Interviewer: Which surface of the target does this nanobody cover?

Designer: The target is an ArsR family transcriptional regulator from Methylobacteriaceae. The nanobody covers a helical face, the neighbouring strands and part of the N-terminal region. All structures and outcomes here are computed rather than measured, and each effect comes from comparing predicted interfaces.

Interviewer: The target sequence is: MISNEPQSIVAAIMAKHRALVVLRLLNDEEANGSINEAVLSDLLDTQALGCSRARLHACLRFLEQSALITTTLVGELVVAHVTREGNEVACGRVGAPGVQPFTPSCLY

The starting nanobody is: QVQLVESGGGLVQAGGSLRLSCAASGSTIRNSDVGWYRQAPGKQRELVAAIIFWGSLFYADSVKGRFTISRDNAKNTVYLQMNSLKPGDTAVYYCNLRDYVGQDVYEYWGQGTQVTVSS

Computed backbone of the complex, before any changes:
Amino acid sequence: MISNEPQSIVAAIMAKHRALVVLRLLNDEEANGSINEAVLSDLLDTQALGCSRARLHACLRFLEQSALITTTLVGELVVAHVTREGNEVACGRVGAPGVQPFTPSCLY
Amino acid sequence: QVQLVESGGGLVQAGGSLRLSCAASGSTIRNSDVGWYRQAPGKQRELVAAIIFWGSLFYADSVKGRFTISRDNAKNTVYLQMNSLKPGDTAVYYCNLRDYVGQDVYEYWGQGTQVTVSS
Repeated sequence: MISNEPQSIVAAIMAKHRALVVLRLLNDEEANGSINEAVLSDLLDTQALGCSRARLHACLRFLEQSALITTTLVGELVVAHVTREGNEVACGRVGAPGVQPFTPSCLY
Repeated sequence: QVQLVESGGGLVQAGGSLRLSCAASGSTIRNSDVGWYRQAPGKQRELVAAIIFWGSLFYADSVKGRFTISRDNAKNTVYLQMNSLKPGDTAVYYCNLRDYVGQDVYEYWGQGTQVTVSS
């Protein structure tokens, strides 16, 4: 059950990193700009950024509202599609509020 | 402050129908996940039906084909149409709303409405 309490400092920092990693994953050549939420969840787990479905939806909703991705529905699954601006943020050419900045020394 | 007010519960004979309503204030349901949970005595609360804000629907297997969740964005109200009711549907039904502010998730519950299905 998701709490109505404010996010911890840890959760807030993890949310910024999760947002960056989602954009970086979408930008991966194997993804060709699009990944469904089930695959995104599995990929985030490999980097210890796993979260509940509700928090992943919060991340995707936030990125869409920021025009960094668009979304479609395939059956019951949300599919994220990176935008041109999302690509710019993923590569570190521009920053975006709420997204951890990417630099060439970034571990992911 | 977000408030959820359920209505439409009651006593009904098996095979009958009820329509539950949940009027929301303090949040716009179009931008939220909304849904219905139920809890029978001695059991855990279970998800019955939901609409995520992108529009996708979910139904528990036990209610598929009998229950229909819908929303009226103009009235800021979510509904659960319950047809072909069975005694096993007897429970307190709760409206649930998940609101998103940035990447924060906030969850709200109504006080519940009793549904009792007699044989």

Numbering runs sequentially along each chain, without an antibody scheme. How do they meet?

Designer: In the binder's CDR2, Trp54 lies against the target's His57, Leu60, Arg61, Thr71, Leu73 and Val78, with hydrogen bonds to Glu64 and Thr71. CDR3 runs along the helical face and out to the target's N-terminus. Each step mutates the working design, meaning the best binder so far.

Interviewer: Does the Tyr100His variant, in CDR3, retain less predicted affinity than the starting design?

Designer: Yes, far less. The binder's Tyr100 rests against the target's Ala58 and Arg61, and its backbone hydrogen-bonds to Arg61. With histidine, no reliable complex emerges. A smaller, more polar ring may cover that patch poorly.

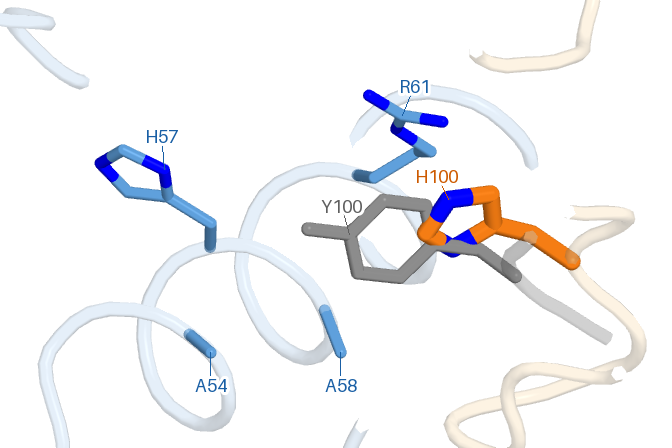
Tyr100His beside the target's Ala58 and Arg61, with the old side chain gray, the new one orange and target residues blue. Each close-up shows one of several predicted models, with close polar atoms joined by dashes; some don't hold up in repeat predictions, and the text doesn't count them.

Interviewer: Does Tyr100Phe compromise predicted binding?

Designer: Yes, it does. The ring still meets the target's Ala58 and Arg61, and the binder's Ser56 gains contact with the target's Glu76, but the backbone hydrogen bond to Arg61 goes. Removing the hydroxyl may shift the loop in this setting. Tyrosine stays.

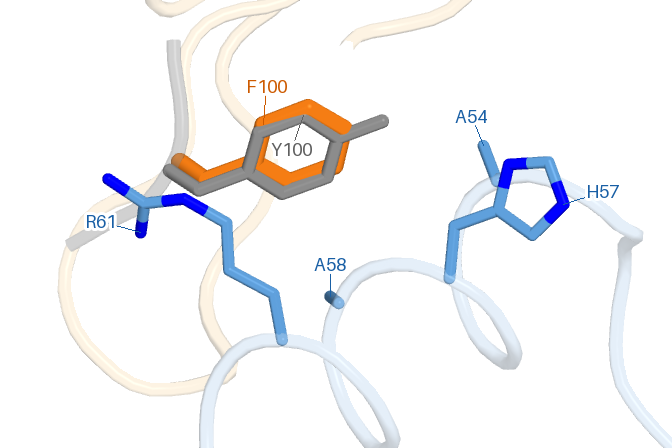
Tyr100Phe with the target's Ala54, His57, Ala58 and Arg61.

Interviewer: Following Glu107Asp, also in CDR3, how does the binder compare?

Designer: It is predicted to bind better and becomes the working design. The glutamate made hydrogen bonds with the target's Ile2 and Asn4, whereas the shorter aspartate only grazes Met1 and Ile2. Elsewhere, the binder's Ser56 bonds to the target's Glu76 backbone and Tyr100 reaches the target's His57, although Trp54 loses its bond to Glu64 and Tyr100 its bond to Arg61. Releasing the N-terminus may let the binder settle better elsewhere.

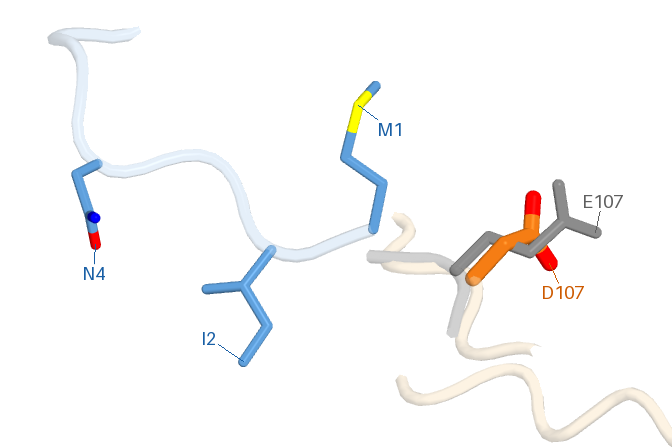
Glu107Asp near the target's Met1, Ile2 and Asn4.

Interviewer: Does binding get worse or better with Ser56Leu, Arg98Lys, Tyr100Arg and Asp104Gly together?

Designer: Much worse, by prediction, and the binder cannot be placed with confidence. The old residues touched the target's Leu73 and Glu76, Ala54, the His57 to Arg61 patch, and Gln7, respectively. An arginine facing the target's Arg61 could be repelled, but no mutation is isolated here.

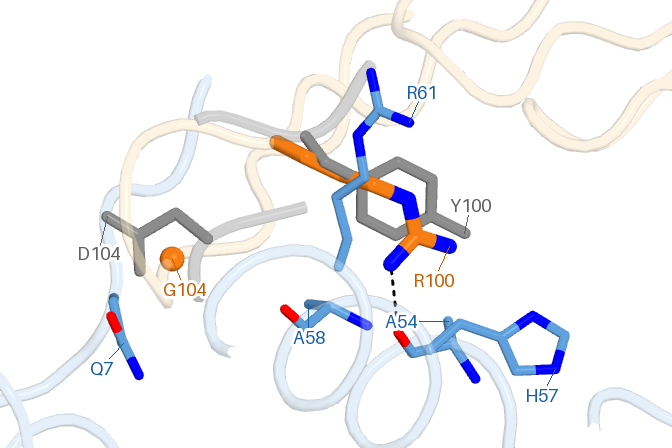
Tyr100Arg and Asp104Gly with the target's Gln7, His57, Ala58 and Arg61.

Interviewer: Does a variant with Asn31Val, Ser32His, Tyr100Phe and Asp104Met retain less affinity?

Designer: Far less is predicted, again without a dependable structure. In CDR1, the backbone of Asn31 bonded to the target's Arg61, which Ser32 brushed. The binder's Asp104 bonded to the target's Gln7, a polar contact that methionine is poorly suited to replace. Blame can't be divided among these mutations, and all are dropped.

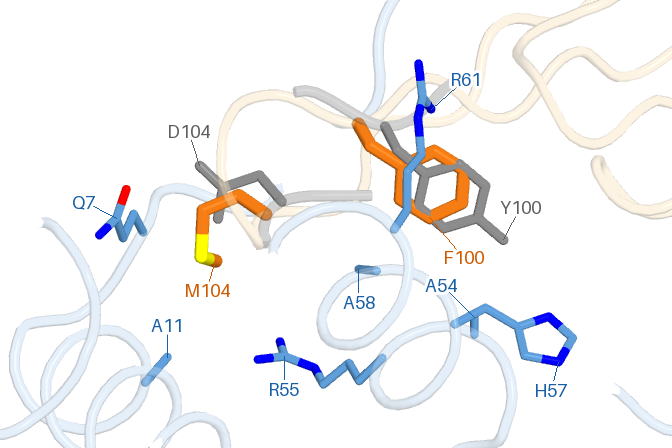
Tyr100Phe and Asp104Met with the target's Gln7, His57, Ala58 and Arg61.

Interviewer: Does Leu57Thr, in CDR2, compromise binding?

Designer: No, it roughly matches the working design in the prediction. Either side chain only skims the target's Glu76, so little seems to depend on it. The framework's Trp109 picks up the target's Met1, but leucine is kept.

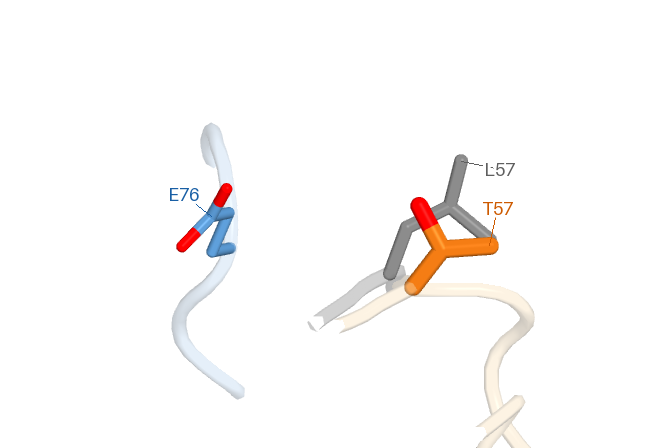
Leu57Thr beside the target's Glu76.

Interviewer: How does the binder compare after Ser56Ala?

Designer: Predicted binding improves, and alanine is carried forward. It keeps contact with the target's Leu73 and Glu76 while giving up serine's bond to the Glu76 backbone. In CDR3, Gln103 gains a backbone bond to the target's Arg55, and Val105 leaves the target's Ala54. A small nonpolar side chain plausibly suits Leu73, and the hydroxyl appears dispensable.

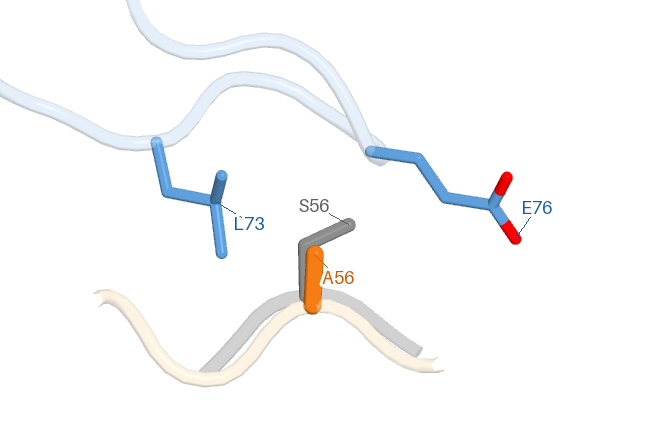
Ser56Ala with the target's Leu73 and Glu76.

Interviewer: Is binding worse or better with Arg98Asn, in CDR3?

Designer: Much worse, the prediction says. Arginine lay against the target's Ala54, which the shorter asparagine hardly reaches. The binder's Ala56, Tyr100 and Gln103 lose contacts with the target's Glu76, His57 and Ala15, respectively. Gains elsewhere, including Trp54's bond to the target's Glu64, don't compensate. Arginine may help position the loop in this design, and it stays.

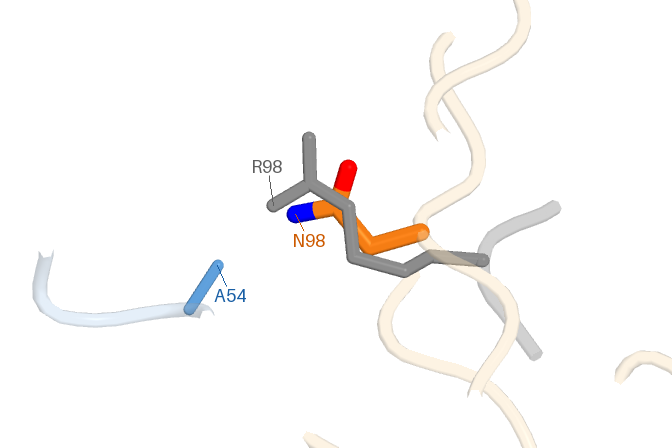
Arg98Asn beside the target's Ala54.

Interviewer: Does combining Phe58Asn, Arg98Asn, Tyr100Phe and Gln103Leu leave less affinity?

Designer: No, it is predicted to hold more, and all four enter the working design. In CDR2, Phe58 had no consistent partner, while Asn58 hydrogen-bonds to the target's Arg53 and Glu76. The binder's Asn98 sits against the target's Ala54, which Phe100 now reaches too. Leu103 trades glutamine's hydrogen bonds for a seat among the target's Ala15, Lys16, Cys59, Phe62 and Gly98, a largely nonpolar pocket.

The binder's Asp33 also gains a bond to the target's His57, while Asn31 loses its bond to Arg61. No single mutation earns the credit. Two of them were unfavorable alone, so their effects evidently depend on the surrounding sequence.

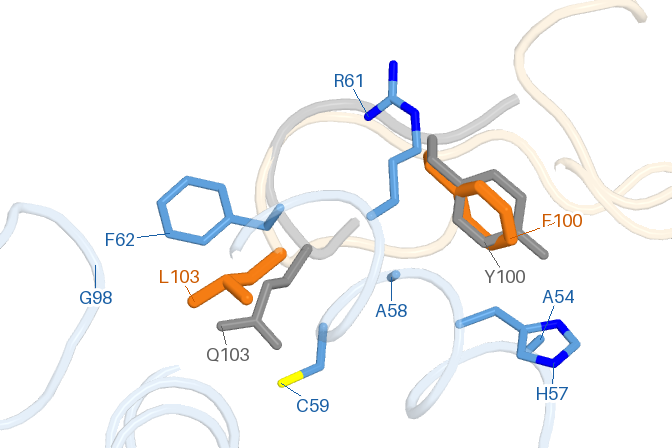
Gln103Leu and Tyr100Phe with the target's Ala54, His57, Ala58, Cys59, Arg61, Phe62 and Gly98.

Interviewer: Does the reversal, Phe100Tyr, compromise binding?

Designer: Yes, severely, in the model. Both rings touch the target's Ala54, His57, Ala58 and Arg61, so the contacts don't explain it. Perhaps the hydroxyl suited the earlier loop arrangement and is awkward in this one. Phenylalanine remains.

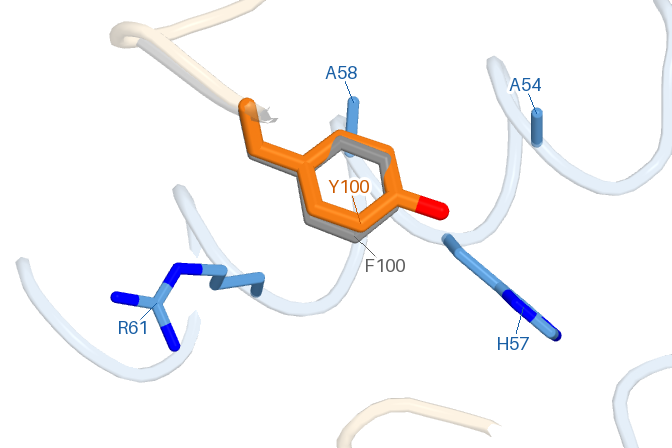
Phe100Tyr with the target's Ala54, His57, Ala58 and Arg61.

Interviewer: How does the binder fare with Asp33Pro, Ile52Gln, Phe100Leu and Tyr108Trp?

Designer: It is predicted to bind far worse, and its placement is uncertain. The binder's Asp33, Ile52 and Phe100 all touched the target's His57, while Tyr108 met Ser3. Changing so much around that histidine, including the carboxylate bonded to it, may be the trouble.

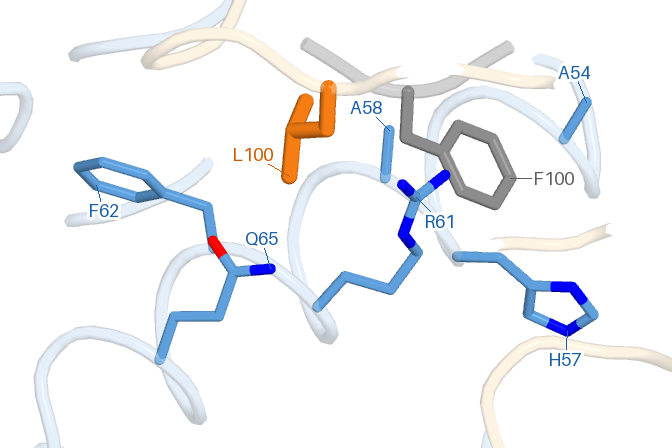
Phe100Leu with the target's Ala54, His57, Ala58 and Arg61.

Interviewer: Does Ala56Leu make binding worse or better?

Designer: Much worse, as modelled. Leucine keeps the target's Leu73 and Glu76 and adds Leu77, and the binder's Lys64 forms a salt bridge with Glu76. But the binder's Asn58, Phe100 and Leu103 lose contacts with the target's Glu76, Ala54 and Lys16, respectively. The extra bulk probably nudges the binder out of position, so alanine is kept.

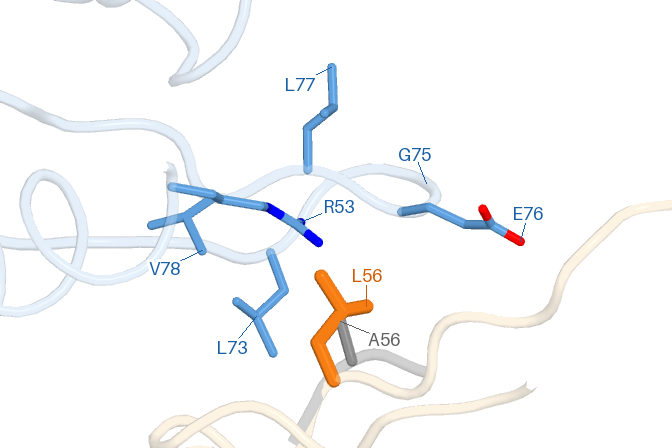
Ala56Leu with the target's Leu73, Glu76 and Leu77.

Interviewer: Does the variant with Asn31Arg, Asn58Ile and Leu103Phe retain less affinity?

Designer: Yes, far less is expected, and no trustworthy complex results. Asn31 only brushed the target's Arg61, but arginine brings a like charge near it. Isoleucine cannot make Asn58's side-chain bonds to the target's Arg53 and Glu76, and phenylalanine may overfill Leu103's pocket. Any of these could be responsible.

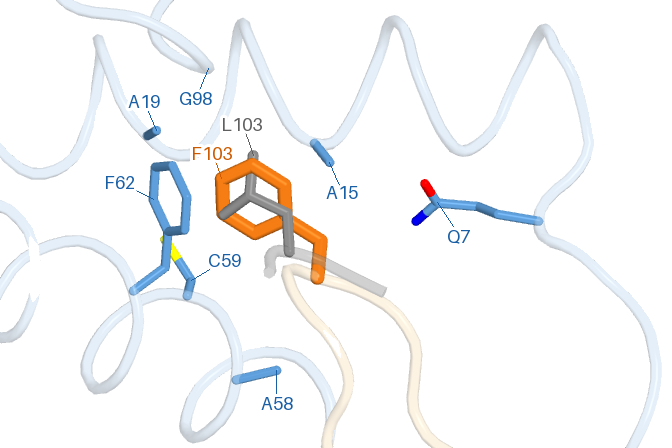
Leu103Phe with the target's Ala15, Cys59, Phe62 and Gly98.

Interviewer: Do Asp33Leu, Leu103Asn and Asp104Glu together compromise binding?

Designer: Yes, heavily, by prediction. Leu33 gives up the bond to the target's His57 and touches Ala54 instead. Asn103 bonds to the target's backbone at Ala15 and Gly98 but loses Lys16 and Cys59. Glu104 scarcely reaches the target's Gln7, to which aspartate was bonded. The whole binder shifts, taking its Trp54 and Ala56 off the target's Leu73. The new polar contacts apparently can't repay those losses.

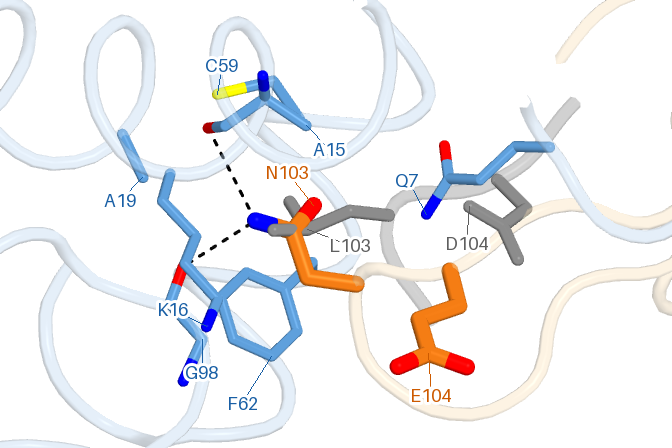
Leu103Asn and Asp104Glu with the target's Gln7, Ala15, Cys59, Phe62 and Gly98.

Interviewer: Following Arg30Ser, Asn31Asp and Leu57Thr, how does the binder compare?

Designer: It binds better in the prediction, and all three are carried forward. Position 30 has no stable partner before or after, while 31 and 57 still only skim the target's Arg61 and Glu76. The binder's Trp54, Asn58 and Leu103 even lose contacts with the target's Glu64, Glu76 and Lys16, respectively. Contacts don't explain the gain, though a more negative CDR1 might suit the nearby Arg61.

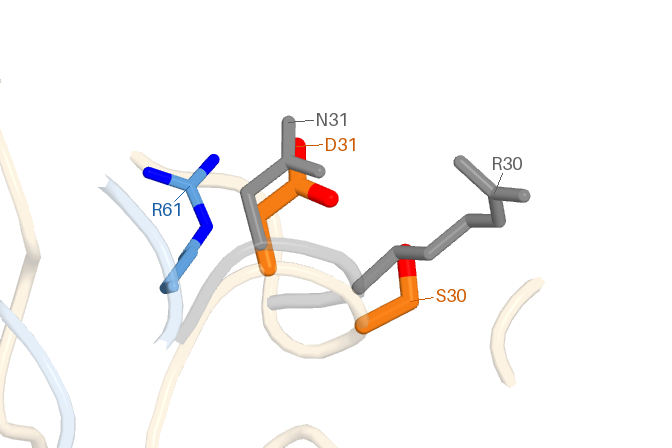
Asn31Asp and Arg30Ser with the target's Arg61.

Interviewer: Is binding worse or better with Ala56Gly?

Designer: Most likely neither, as the predictions are about equal. Alanine touched the target's Leu73 and Glu76, whereas glycine just grazes Leu73, and the binder's Trp54 loses that leucine too. Staying small seems to matter more here than those contacts. Alanine is retained.

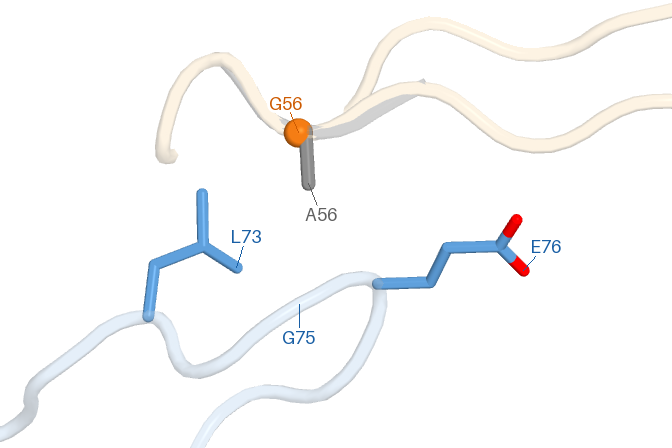
Ala56Gly with the target's Leu73, Gly75 and Glu76.

Interviewer: Does a variant with Ile52Leu, Phe53Leu, Thr57Gly and Asp104Ser retain less affinity?

Designer: Yes, far less is predicted. Leu52 keeps the target's His57 and adds Arg53, but Leu53 hardly reaches Arg61, which the phenylalanine ring lay against. Gly57 remains marginal, and Ser104 swaps faint contacts with the target's Arg55 and Ala58 for Pro6. The binder's Trp54 also leaves Arg61, and Asp33 sits less snugly on His57. Uncovering Arg61 is a plausible cause, though it isn't isolated.

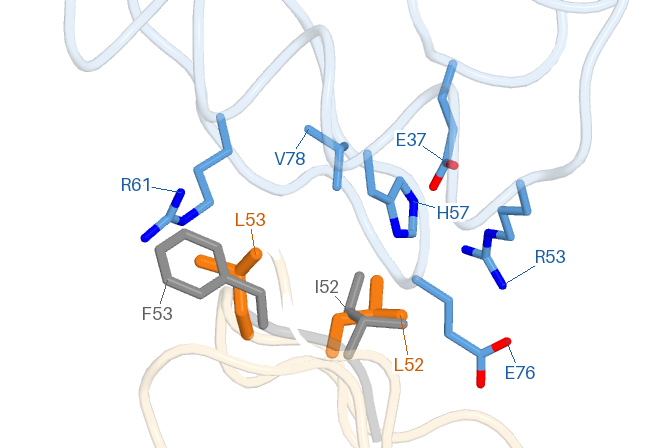
Ile52Leu and Phe53Leu with the target's Arg53, His57 and Arg61.

Interviewer: Which design comes out best overall?

Designer: The one carrying Arg30Ser, Asn31Asp, Ser56Ala, Leu57Thr, Phe58Asn, Arg98Asn, Tyr100Phe, Gln103Leu and Glu107Asp. It is predicted to bind far better than the start, with a confidently modelled interface.

Its sequence is: QVQLVESGGGLVQAGGSLRLSCAASGSTISDSDVGWYRQAPGKQRELVAAIIFWGATNYADSVKGRFTISRDNAKNTVYLQMNSLKPGDTAVYYCNLNDFVGLDVYDYWGQGTQVTVSS

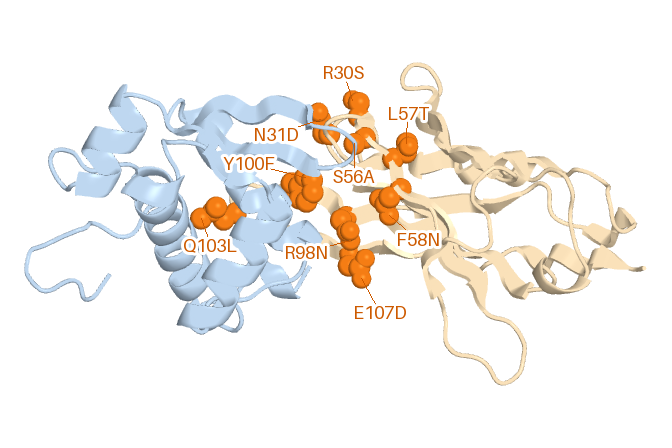
The final complex, with the target pale blue, the binder pale orange and side chains that differ from the start as orange spheres.

Interviewer: What does this target want from a binder?

Designer: The predictions favor aromatic cover around the target's His57 and Arg61, supplied by the binder's Phe53, Trp54 and Phe100, with Ile52 alongside. Trp54 also spans the strands and bonds to the target's Thr71, though its role is inferred from contacts alone. The favored design puts leucine at 103, in the target's Ala15, Cys59 and Phe62 pocket, and its Asn98 and Val105 against the target's Ala54. Its polar anchors are Asp33, bonded to the target's His57, and Asn58, bonded to Arg53.

The predictions also favor a small residue at the binder's position 56 and aspartate over glutamate at 107. They disfavor bulk at 56, every nonaromatic replacement tried at 100, and combinations that strip away the polar anchors. Avoid choosing positions 98 and 100 in isolation: arginine and tyrosine are favored early on, but asparagine and phenylalanine belong to the best design, alongside Asn58 and Leu103.